Substitutions in an antibody Fv against ycf53

The target was ycf53, an uncharacterized protein from the red alga Cyanidium caldarium. The site on it consisted mostly of loops, with aromatic side chains interspersed among charged ones, mainly lysine and arginine.

Target sequence: MNRIRFISLILNLDSCDSNIQEYSRLAYVHDLNKLMDENFVSLLLIILKLAKNSKRLQPTYHNVYLFNLLKSYALSEIDGYVLGHFSRGFVNTLMHYKNAQYETLESLLSANNFFEANKFTQQILLELAGEQSKQRNWMYFTDVHSINHQSVSDLNHLWELYSQGNFGFSIQKRIWISVNKNWKKFWKKIGWINSNSKWLKYPGEFMWAVNAPPGHLPLFNQLRGVYVLEFIFDYYL

Starting Fv: VH: QVQLVQSGAEVKKPGASVKVSCETSGYLFTSYGISWVRQAPGHGLEWMGHISAGFGDTNYAQKLQGRVTMTTDTSTSTAYMELRSLRSDDTAVYYCARQAWIVENDFDYWGQGTLVTVSS VL: DIQMTQSPSSVSASVGDRVTITCRASQGISSWLAWFQHKPGKAPKLLIYSASSLQSGVPSRFSGSGSGTDFTLTISSLQPEDFATYYCQQQNMYPMTFGQGTRLEIK

Modelled complex:
């Protein structure tokens, strides 16, 4: 992979072919980190500014990773640009999400704070399910019908983007379908139960990093049955 | 109001079994697990094991593996701990305590304790 | 199994004193450590969870700190009702082992 290829990925110029879909997040991260130097950082910032100004930039897990990497350099020019144009967060700014809580969720995800992002996701879902779910601090199975479809989609999009495609309800759904909707096989494959079919000890035995099993996060409480998560998979994704 | 109420004191002979109950109220039983903790006279607290009320999954302390069985009855919101092949060093106060799957403040409510005396 | 070692095993102190109790884990447990107060004839009482979070209804004179392997419970101004045995417990993984306890006695 060369620098021209990375520029193309940032600009979404390869959006129409399978090569983008086959370029794994690990290969992208490895190759990008290998090419980084002061000159390339400056070039990427210029390209990001131009892409933003064209208003054609759409968030992808490639350019989300790049944006976070540029921020990690903590240069005054980068910090000034981020503050001036992306104060709400990269994805929130580009997608114009209406729910202010998604700014907080994006901040947690961008900092790789998956533990707090998971807790905050549970709070968002309870609020979306209505006042009774919020007051009970859990979702009764009929409450899920009240959740706004776009809100679930937006929530899931943040999880996908900030996990390099490893997390989110959509990833969980894909895995669930791949095991013919068998819940025990699903839980094992996403790492919620161990090889002895025992539930992991929250929070310490769960993995709060992007190298967790695909679909590991966000968590969803299964102790009250599978209906709510099944409904999300079937009707909102 | 959350409450855990345990069965009464028991006196047993070596080699017998004991089954202690922990009846819960004031919360959704299947959303939490129950841990069992004991304290022998002159000793500290010892974690014995855990059962998830929702799934029935158990985790036991290694030294008790094979002698302990933890169960639940969701219809009565009650957890049970059975300790078999009793020895004199199993004389202790046995506590149940609430444990959650997705909450950080485990062991927030405890039963009153059950004294089990094992004497020949 | 993770071994939890408390220090000291007992403390003699007067009302109003500042008391510090330490707990060391045999391996890293991040912040997943709880502190309990235990008085004879009563059930243990949760004081601190997640190393530093104060349980509801616990007086603010109790505080916890630490991460990794070394943790501290502090009572800033000892009260008569604080004389008890204190236990740490790791909640990182099963088995959720306790420390051996620290007795806090009247001087």
């Amino acid at each position: 992979m060369n620098r021209i290829r990375f520029i193309s990925l940032i600009l979404n110029l390869d959006s129409c072919d399978s090569n983008i879909q086959e370029y794994s997040r690990l290969a992208y991260v490895h190759d990008l980190n290998k090419l980084m130097d002061e000159n390339f950082v400056s070039l990427l910032l210029i390209i990001l500014k131009l892409a933003k100004n064209s208003k054609r930039l759409q968030p992808t897990y490639h350019n989300v990773y790049l944006f976070n990497l540029l921020k990690s350099y903590a240069l005054s020019e980068i910090d000034g640009y981020v503050l001036g144009h992306f104060s709400r967060g990269f994805v929130n700014t580009l997608m114009h999400y209406k729910n202010a809580q998604y700014e907080t969720l994006e901040s947690l995800l961008s900092a790789n704070n998956f533990f707090e992002a998971n807790k905050f996701t549970q709070q968002i879902l309870l609020e979306l399910a209505g006042e009774q779910s919020k007051q009970r601090n859990w979702m009764y199975f009929t409450d899920v019908h009240s959740i706004n479809h776009q809100s679930v989609s937006d929530l899931n999009h943040l999880w996908e983007l900030y996990s390099q495609g490893n997390f989110g309800f959509s990833i969980q759904k894909r895995i669930w379908i791949s095991v013919n909707k068998n819940w025990k096989k699903f839980w094992k494959k996403i790492g919620w139960i161990n090889s002895n079919s025992k539930w992991l000890k929250y929070p310490g035995e769960f993995m709060w990093a992007v190298n967790a099993p695909p679909g590991h996060l966000p968590l969803f409480n299964q102790l009250r049955g599978v209906y709510v998560l099944e409904f999300i998979f079937d009707y909102y994704l | 109001q959350v409450q855990l109420v345990q069965s009464g004191a028991e006196v047993k002979k070596p080699g017998a079994s004991v089954k202690v109950s922990c009846e819960t109220s004031g919360y959704l039983f299947t959303s939490y697990g129950i841990s069992w903790v004991r304290q022998a006279p002159g000793h500290g607290l010892e974690w014995m094991g855990h059962i998830s009320a929702g799934f029935g999954d158990t985790n036991y302390a290694q030294k008790l593996q094979g002698r302990v069985t933890m169960t639940t009855d969701t219809s009565t919101s009650t957890a049970y701990m059975e300790l078999r092949s009793l020895r004199s060093d199993d004389t202790a106060v046995y506590y149940c305590a609430r444990q959650a799957w997705i909450v950080e403040n485990d062991f927030d409510y405890w039963g009153q304790g059950t004294l089990v005396t094992v004497s020949s | 199994d993770i071994q939890m070692t408390q220090s000291p095993s007992s403390v003699s102190a007067s009302v109003g004193d500042r008391v510090t109790i330490t707990c060391r884990a045999s391996q890293g447990i991040s912040s997943w450590l709880a502190w309990f107060q235990h008085k004879p004839g009563k059930a243990p009482k949760l004081l601190i969870y997640s190393a530093s979070s104060l349980q509801s209804g616990v007086p603010s004179r109790f505080s916890g700190s630490g991460s990794g392997t070394d943790f501290t419970l502090t009572i800033s101004s000892l009260q008569p009702e604080d004389f008890a045995t204190y236990y740490c417990q790791q909640q990182n993984m099963y088995p959720m082992t306790f420390g051996q306890g620290t007795r806090l006695e009247i001087k």

Nothing here was measured: the structures were predicted, and every outcome was inferred from them. Numbering runs sequentially along each chain. Antibody residues carry the prefix VH or VL, and all others belong to the target.

The starting Fv served as the first reference, the design against which variants were compared. Its VH W101 lay against W199, F206, N221 and L223, while VH E104 and VH D106 formed salt bridges with K119 and K201, respectively.

Variant 1. VH D57->Y in CDR-H2 was paired with VH I102->W in CDR-H3. The aspartate had grazed K198 and W199, and the isoleucine had rested against Q122 and Y202. The pair was predicted to be harmful, though with some doubt, and was dropped. No reliable pose emerged, but tryptophan may have been too bulky for the isoleucine's place.

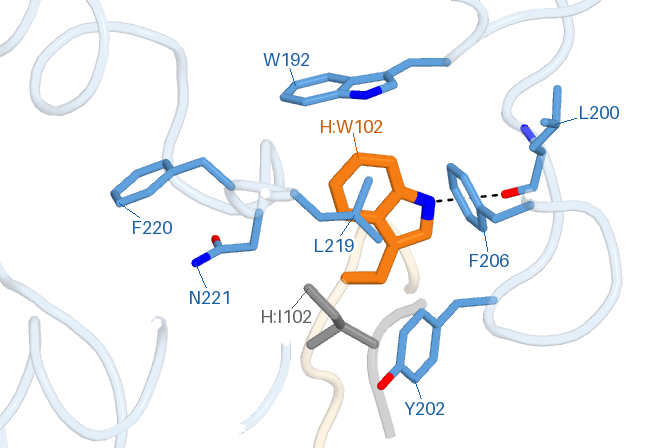
VH I102->W near Y202, F206 and L219, with the old side chain gray, the new one orange and target residues blue. Here and below, any dashes link polar atoms that lie close in one sampled model; the discussion ignores those that don't recur across predictions.

Variant 2. VH D57->I replaced the same lightly engaged aspartate, while VL M93->K replaced a CDR-L3 methionine lying against E205. The prediction was that they were harmless but no improvement, so the reference stayed. The model could not place this Fv with confidence, leaving no evidence that the lysine paired with E205.

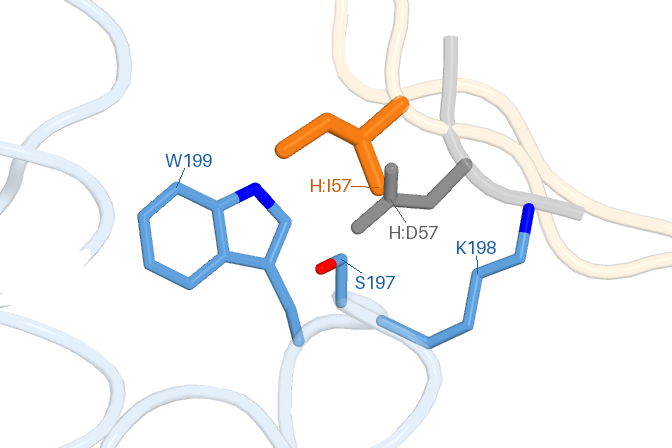
VH D57->I with target residues S197, K198 and W199.

Variant 3. VL M93->K, at the E205 contact, was now combined with VH T30->F in CDR-H1, where threonine had only brushed L223. This combination was predicted to be harmful and was set aside. Its pose was uncertain. The large phenylalanine may have been responsible, but neither substitution was tested alone here.

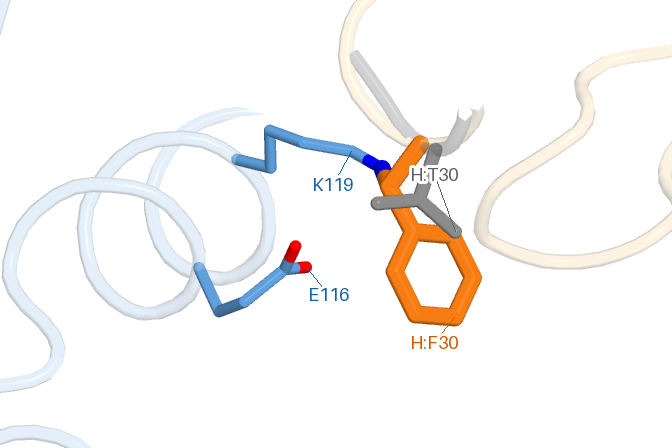
VH T30->F near E116 and K119, with the reference overlaid on the variant's pose.

Variant 4. VL Q91->Y and VL M93->R both altered CDR-L3. The glutamine had made a backbone hydrogen bond to K201, and the methionine had touched E205. Together they were predicted to be helpful, and this variant became the reference. The tyrosine lay against P203, the arginine kept the contact with E205, and VL Y94 gained a backbone hydrogen bond to E205. Aromatic rings stack well on proline, and arginine suits an acidic neighbor, so either could have contributed, although no salt bridge appeared.

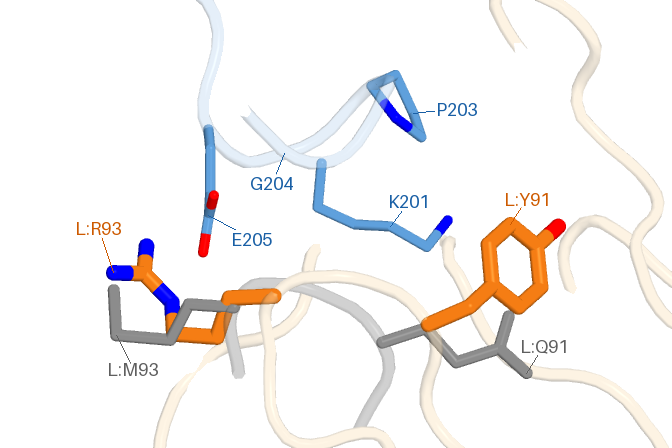
VL Q91->Y and VL M93->R beside K201, P203, G204 and E205.

Variant 5. VL Y91->Q and VL R93->Q put glutamines in place of the side chains meeting P203 and E205. They were predicted to be very harmful and were not kept. No dependable pose was found, but losing both the ring and the positive charge plausibly loosened the fit of CDR-L3.

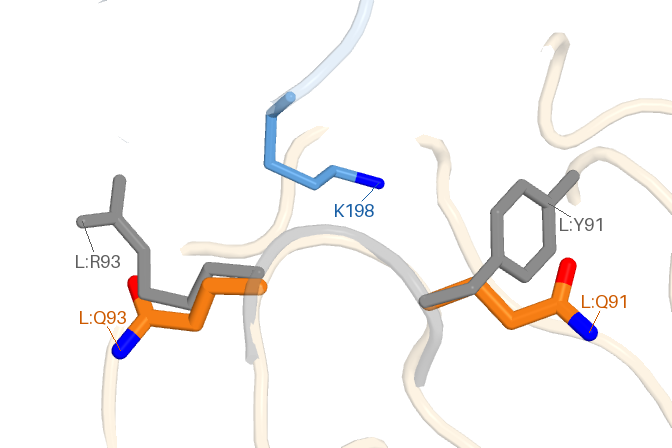
VL Y91->Q and VL R93->Q with K198, the reference overlaid on the variant's pose.

Variant 6. VH H50->M changed a CDR-H2 histidine with no consistent target contact, and VH D106->Y changed the CDR-H3 aspartate paired with K201. The result was predicted to be very harmful, leaving the reference in place. The pose was unresolved. Tyrosine cannot form the salt bridge, which offered a likely explanation, though the methionine could have shared the blame.

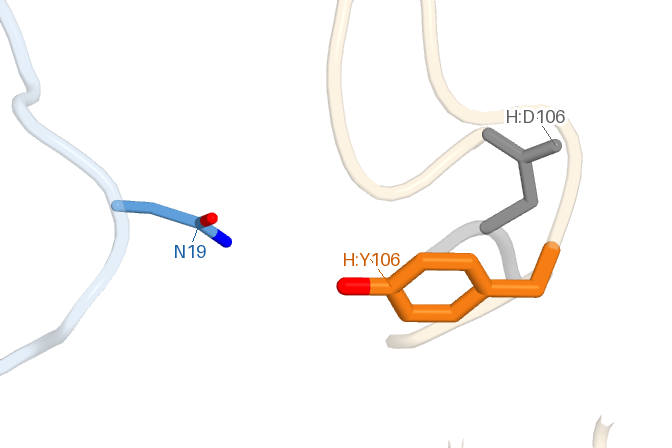
VH D106->Y near N19, with the reference overlaid on the variant's pose.

Variant 7. VH E104->M accompanied VL Y91->Q. The CDR-H3 glutamate had lain against F115 and K119, forming a salt bridge with the latter, and the tyrosine had covered P203. This pair was predicted to be very harmful and was discarded. Without a trustworthy pose or separate tests, the lost charge could not be weighed against the lost ring.

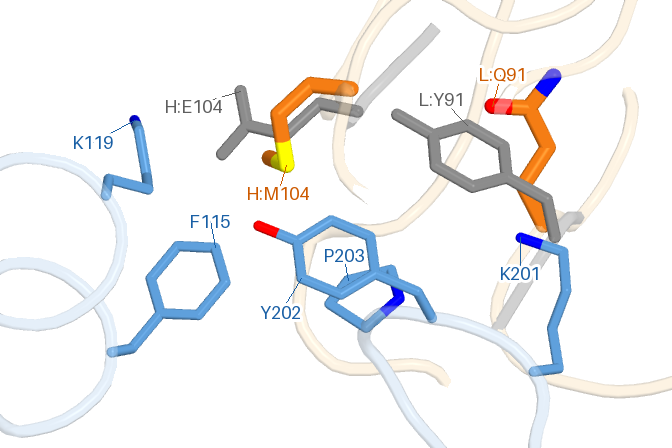
VH E104->M and VL Y91->Q among F115, K119, K201, Y202 and P203.

Variant 8. VL W32->N alone replaced the CDR-L1 tryptophan that leaned on F115 and P203. It was predicted to be very harmful, and the tryptophan stayed. The Fv had no reliable placement, probably because a small polar amide could not replace a broad ring spanning two nonpolar residues.

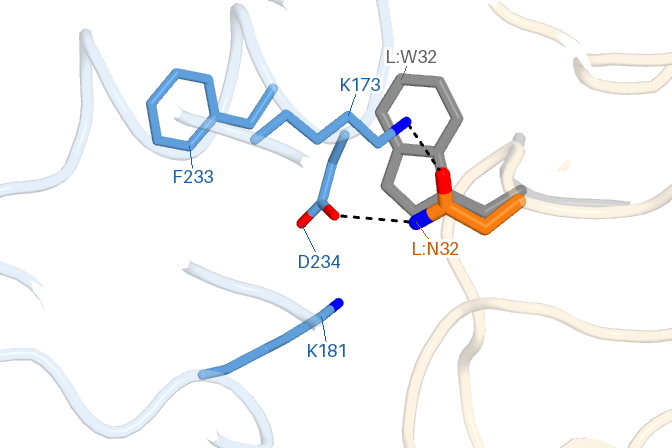
VL W32->N with K173, K181, F233 and D234, the reference overlaid on the variant's pose.

Variant 9. VH H50->W came with VH I102->L. The histidine had lacked a steady partner, whereas the isoleucine in this reference touched Y202, L219 and N221. The substitutions were predicted to be very helpful and gave the new reference. The tryptophan reached W199 and L223, and the leucine added F220 to the isoleucine's contacts. Elsewhere, VH D57 gained a hydrogen bond to W199, and VH E104 lost its packing against K119. The larger ring probably filled a gap, and leucine's branching may have fitted better, but their shares were not separated.

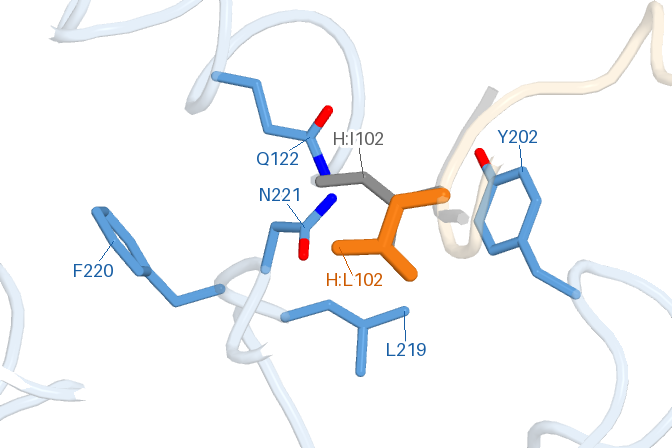
VH I102->L among Q122, Y202, L219, F220 and N221.

Variant 10. VH W101->V and VH D106->W both altered CDR-H3. The old tryptophan had nestled among W192, W199, F206, N221, Q222 and L223 and hydrogen-bonded to the L200 backbone, while the aspartate had paired with K201. Predicted to be very harmful, the substitutions were dropped. The pose was uncertain, but valine presumably left a cavity, and the incoming tryptophan offered no charge to K201.

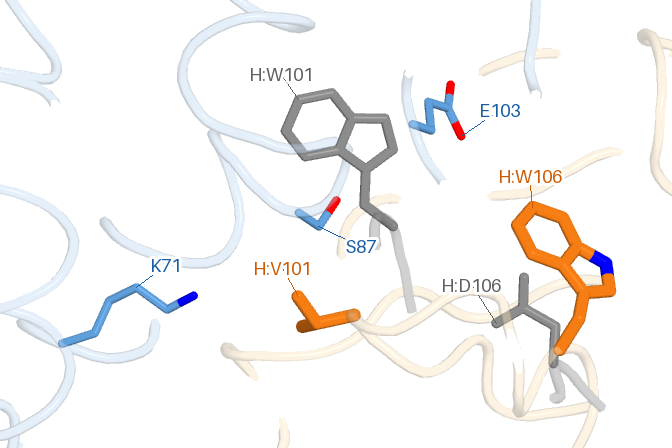
VH W101->V and VH D106->W with K71, S87 and E103, the reference overlaid on the variant's pose.

Variant 11. VH G54->M in CDR-H2 was combined with VH A100->D in CDR-H3. The glycine had skimmed L223, and the alanine had made no lasting contact. The pair was predicted to be helpful and was carried forward as the reference. The methionine settled against R224 and G225, while the aspartate formed a hydrogen bond to N221 and a salt bridge with R224. VH S31 gained packing against W138 and VH L102 against F206, whereas VH F55 lost it against L223 and VH D57 against W199. Added surface, charge pairing or both around R224 probably outweighed those losses.

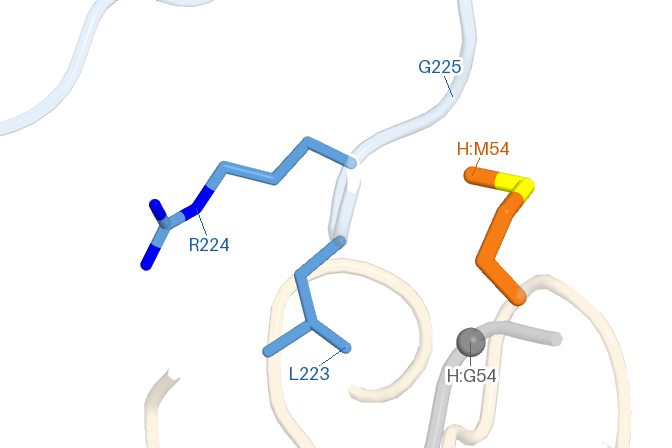
VH G54->M beside L223, R224 and G225.

Variant 12. VH D100->A replaced the partner of N221 and R224, and VH L102->G replaced the leucine set among Y202, F206, L219, F220 and N221. The change was predicted to be very harmful and was not adopted. No clear pose resulted. Since earlier references had tolerated the alanine, the likelier cause was glycine, which lacks a side chain and makes loops more flexible.

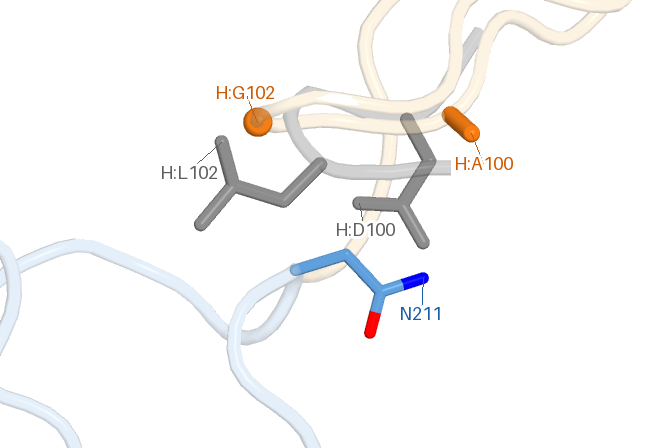
VH L102->G and VH D100->A with N211, the reference overlaid on the variant's pose.

Variant 13. VL R93->K exchanged the arginine lying against E205 for another positive residue. This single substitution was predicted to be very harmful, so arginine was retained. Charge alone was apparently insufficient. Arginine's longer reach and flat end may have mattered, but with the pose uncertain, contacts could not explain the size of the effect.

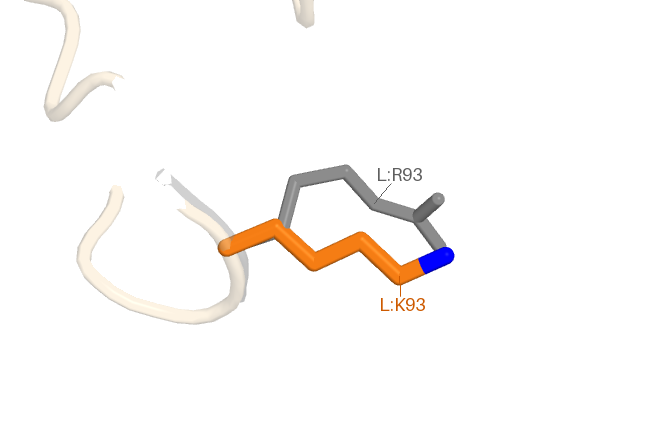
VL R93->K, with the reference overlaid on the variant's pose and no target residue close enough to draw.

Variant 14. VH W101->G replaced the tryptophan held among W192, W199, F206 and their neighbors. VL Y94->D replaced a CDR-L3 tyrosine that touched K201 and made a backbone hydrogen bond to E205. Together they were predicted to be very harmful, and the reference stood. The aspartate preserved both of the tyrosine's contacts, but the glycine only grazed Y202 and L223. The salt bridge from VH D106 to K201 disappeared, as did the contacts of VH F55 with G225 and VH L102 with F206, although VH D100 gained a backbone hydrogen bond to N221. The emptied pocket seemed the likelier cause.

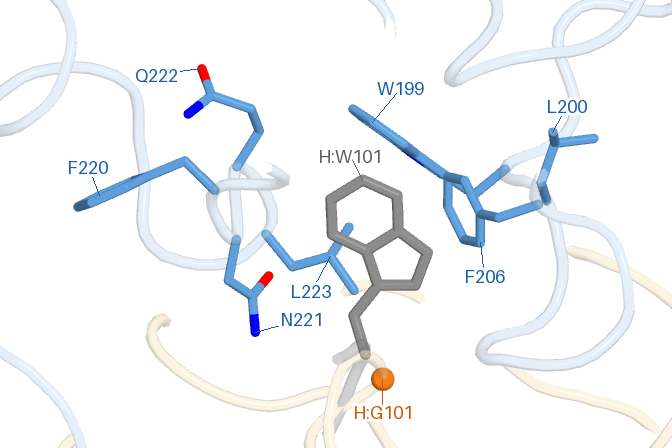
VH W101->G amid W199, L200, F206, N221 and L223.

The best design overall was variant 11, predicted to be far better than the start. It carried VH H50->W, VH G54->M, VH A100->D, VH I102->L, VL Q91->Y and VL M93->R.

Final Fv: VH: QVQLVQSGAEVKKPGASVKVSCETSGYLFTSYGISWVRQAPGHGLEWMGWISAMFGDTNYAQKLQGRVTMTTDTSTSTAYMELRSLRSDDTAVYYCARQDWLVENDFDYWGQGTLVTVSS VL: DIQMTQSPSSVSASVGDRVTITCRASQGISSWLAWFQHKPGKAPKLLIYSASSLQSGVPSRFSGSGSGTDFTLTISSLQPEDFATYYCQQYNRYPMTFGQGTRLEIK

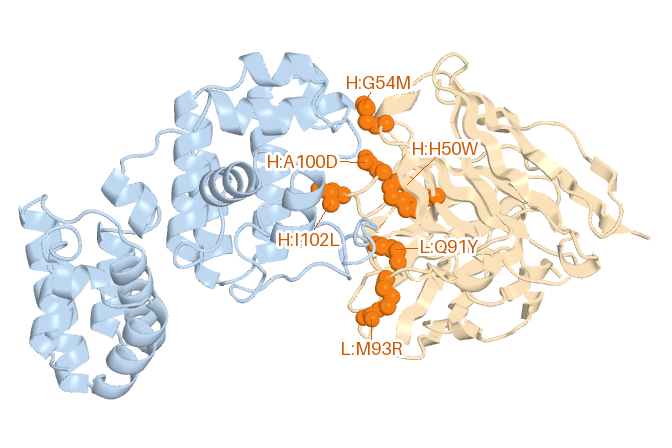
The final complex, with the target pale blue, the Fv pale orange and side chains that differ from the start as orange spheres.

For this target, the predictions favored a nonpolar center: tryptophan at VH 101 between W199 and F206, leucine at VH 102 against Y202 and F220, and tryptophan at VH 50 against W199 and L223. Around it, they favored acidic residues at VH 100, VH 104 and VH 106, facing R224, K119 and K201, with methionine at VH 54 beside R224. On the light chain, they favored aromatic rings at VL 32 and VL 91 around P203, and arginine at VL 93 against E205.

The clearest things to avoid, each tested alone, were asparagine at VL 32 and lysine in place of VL R93. On the less direct evidence of paired substitutions, the predictions also disfavored shrinking VH W101, putting glycine or probably tryptophan at VH 102, returning VL 91 to glutamine, and removing the acidic partners of the target's lysines.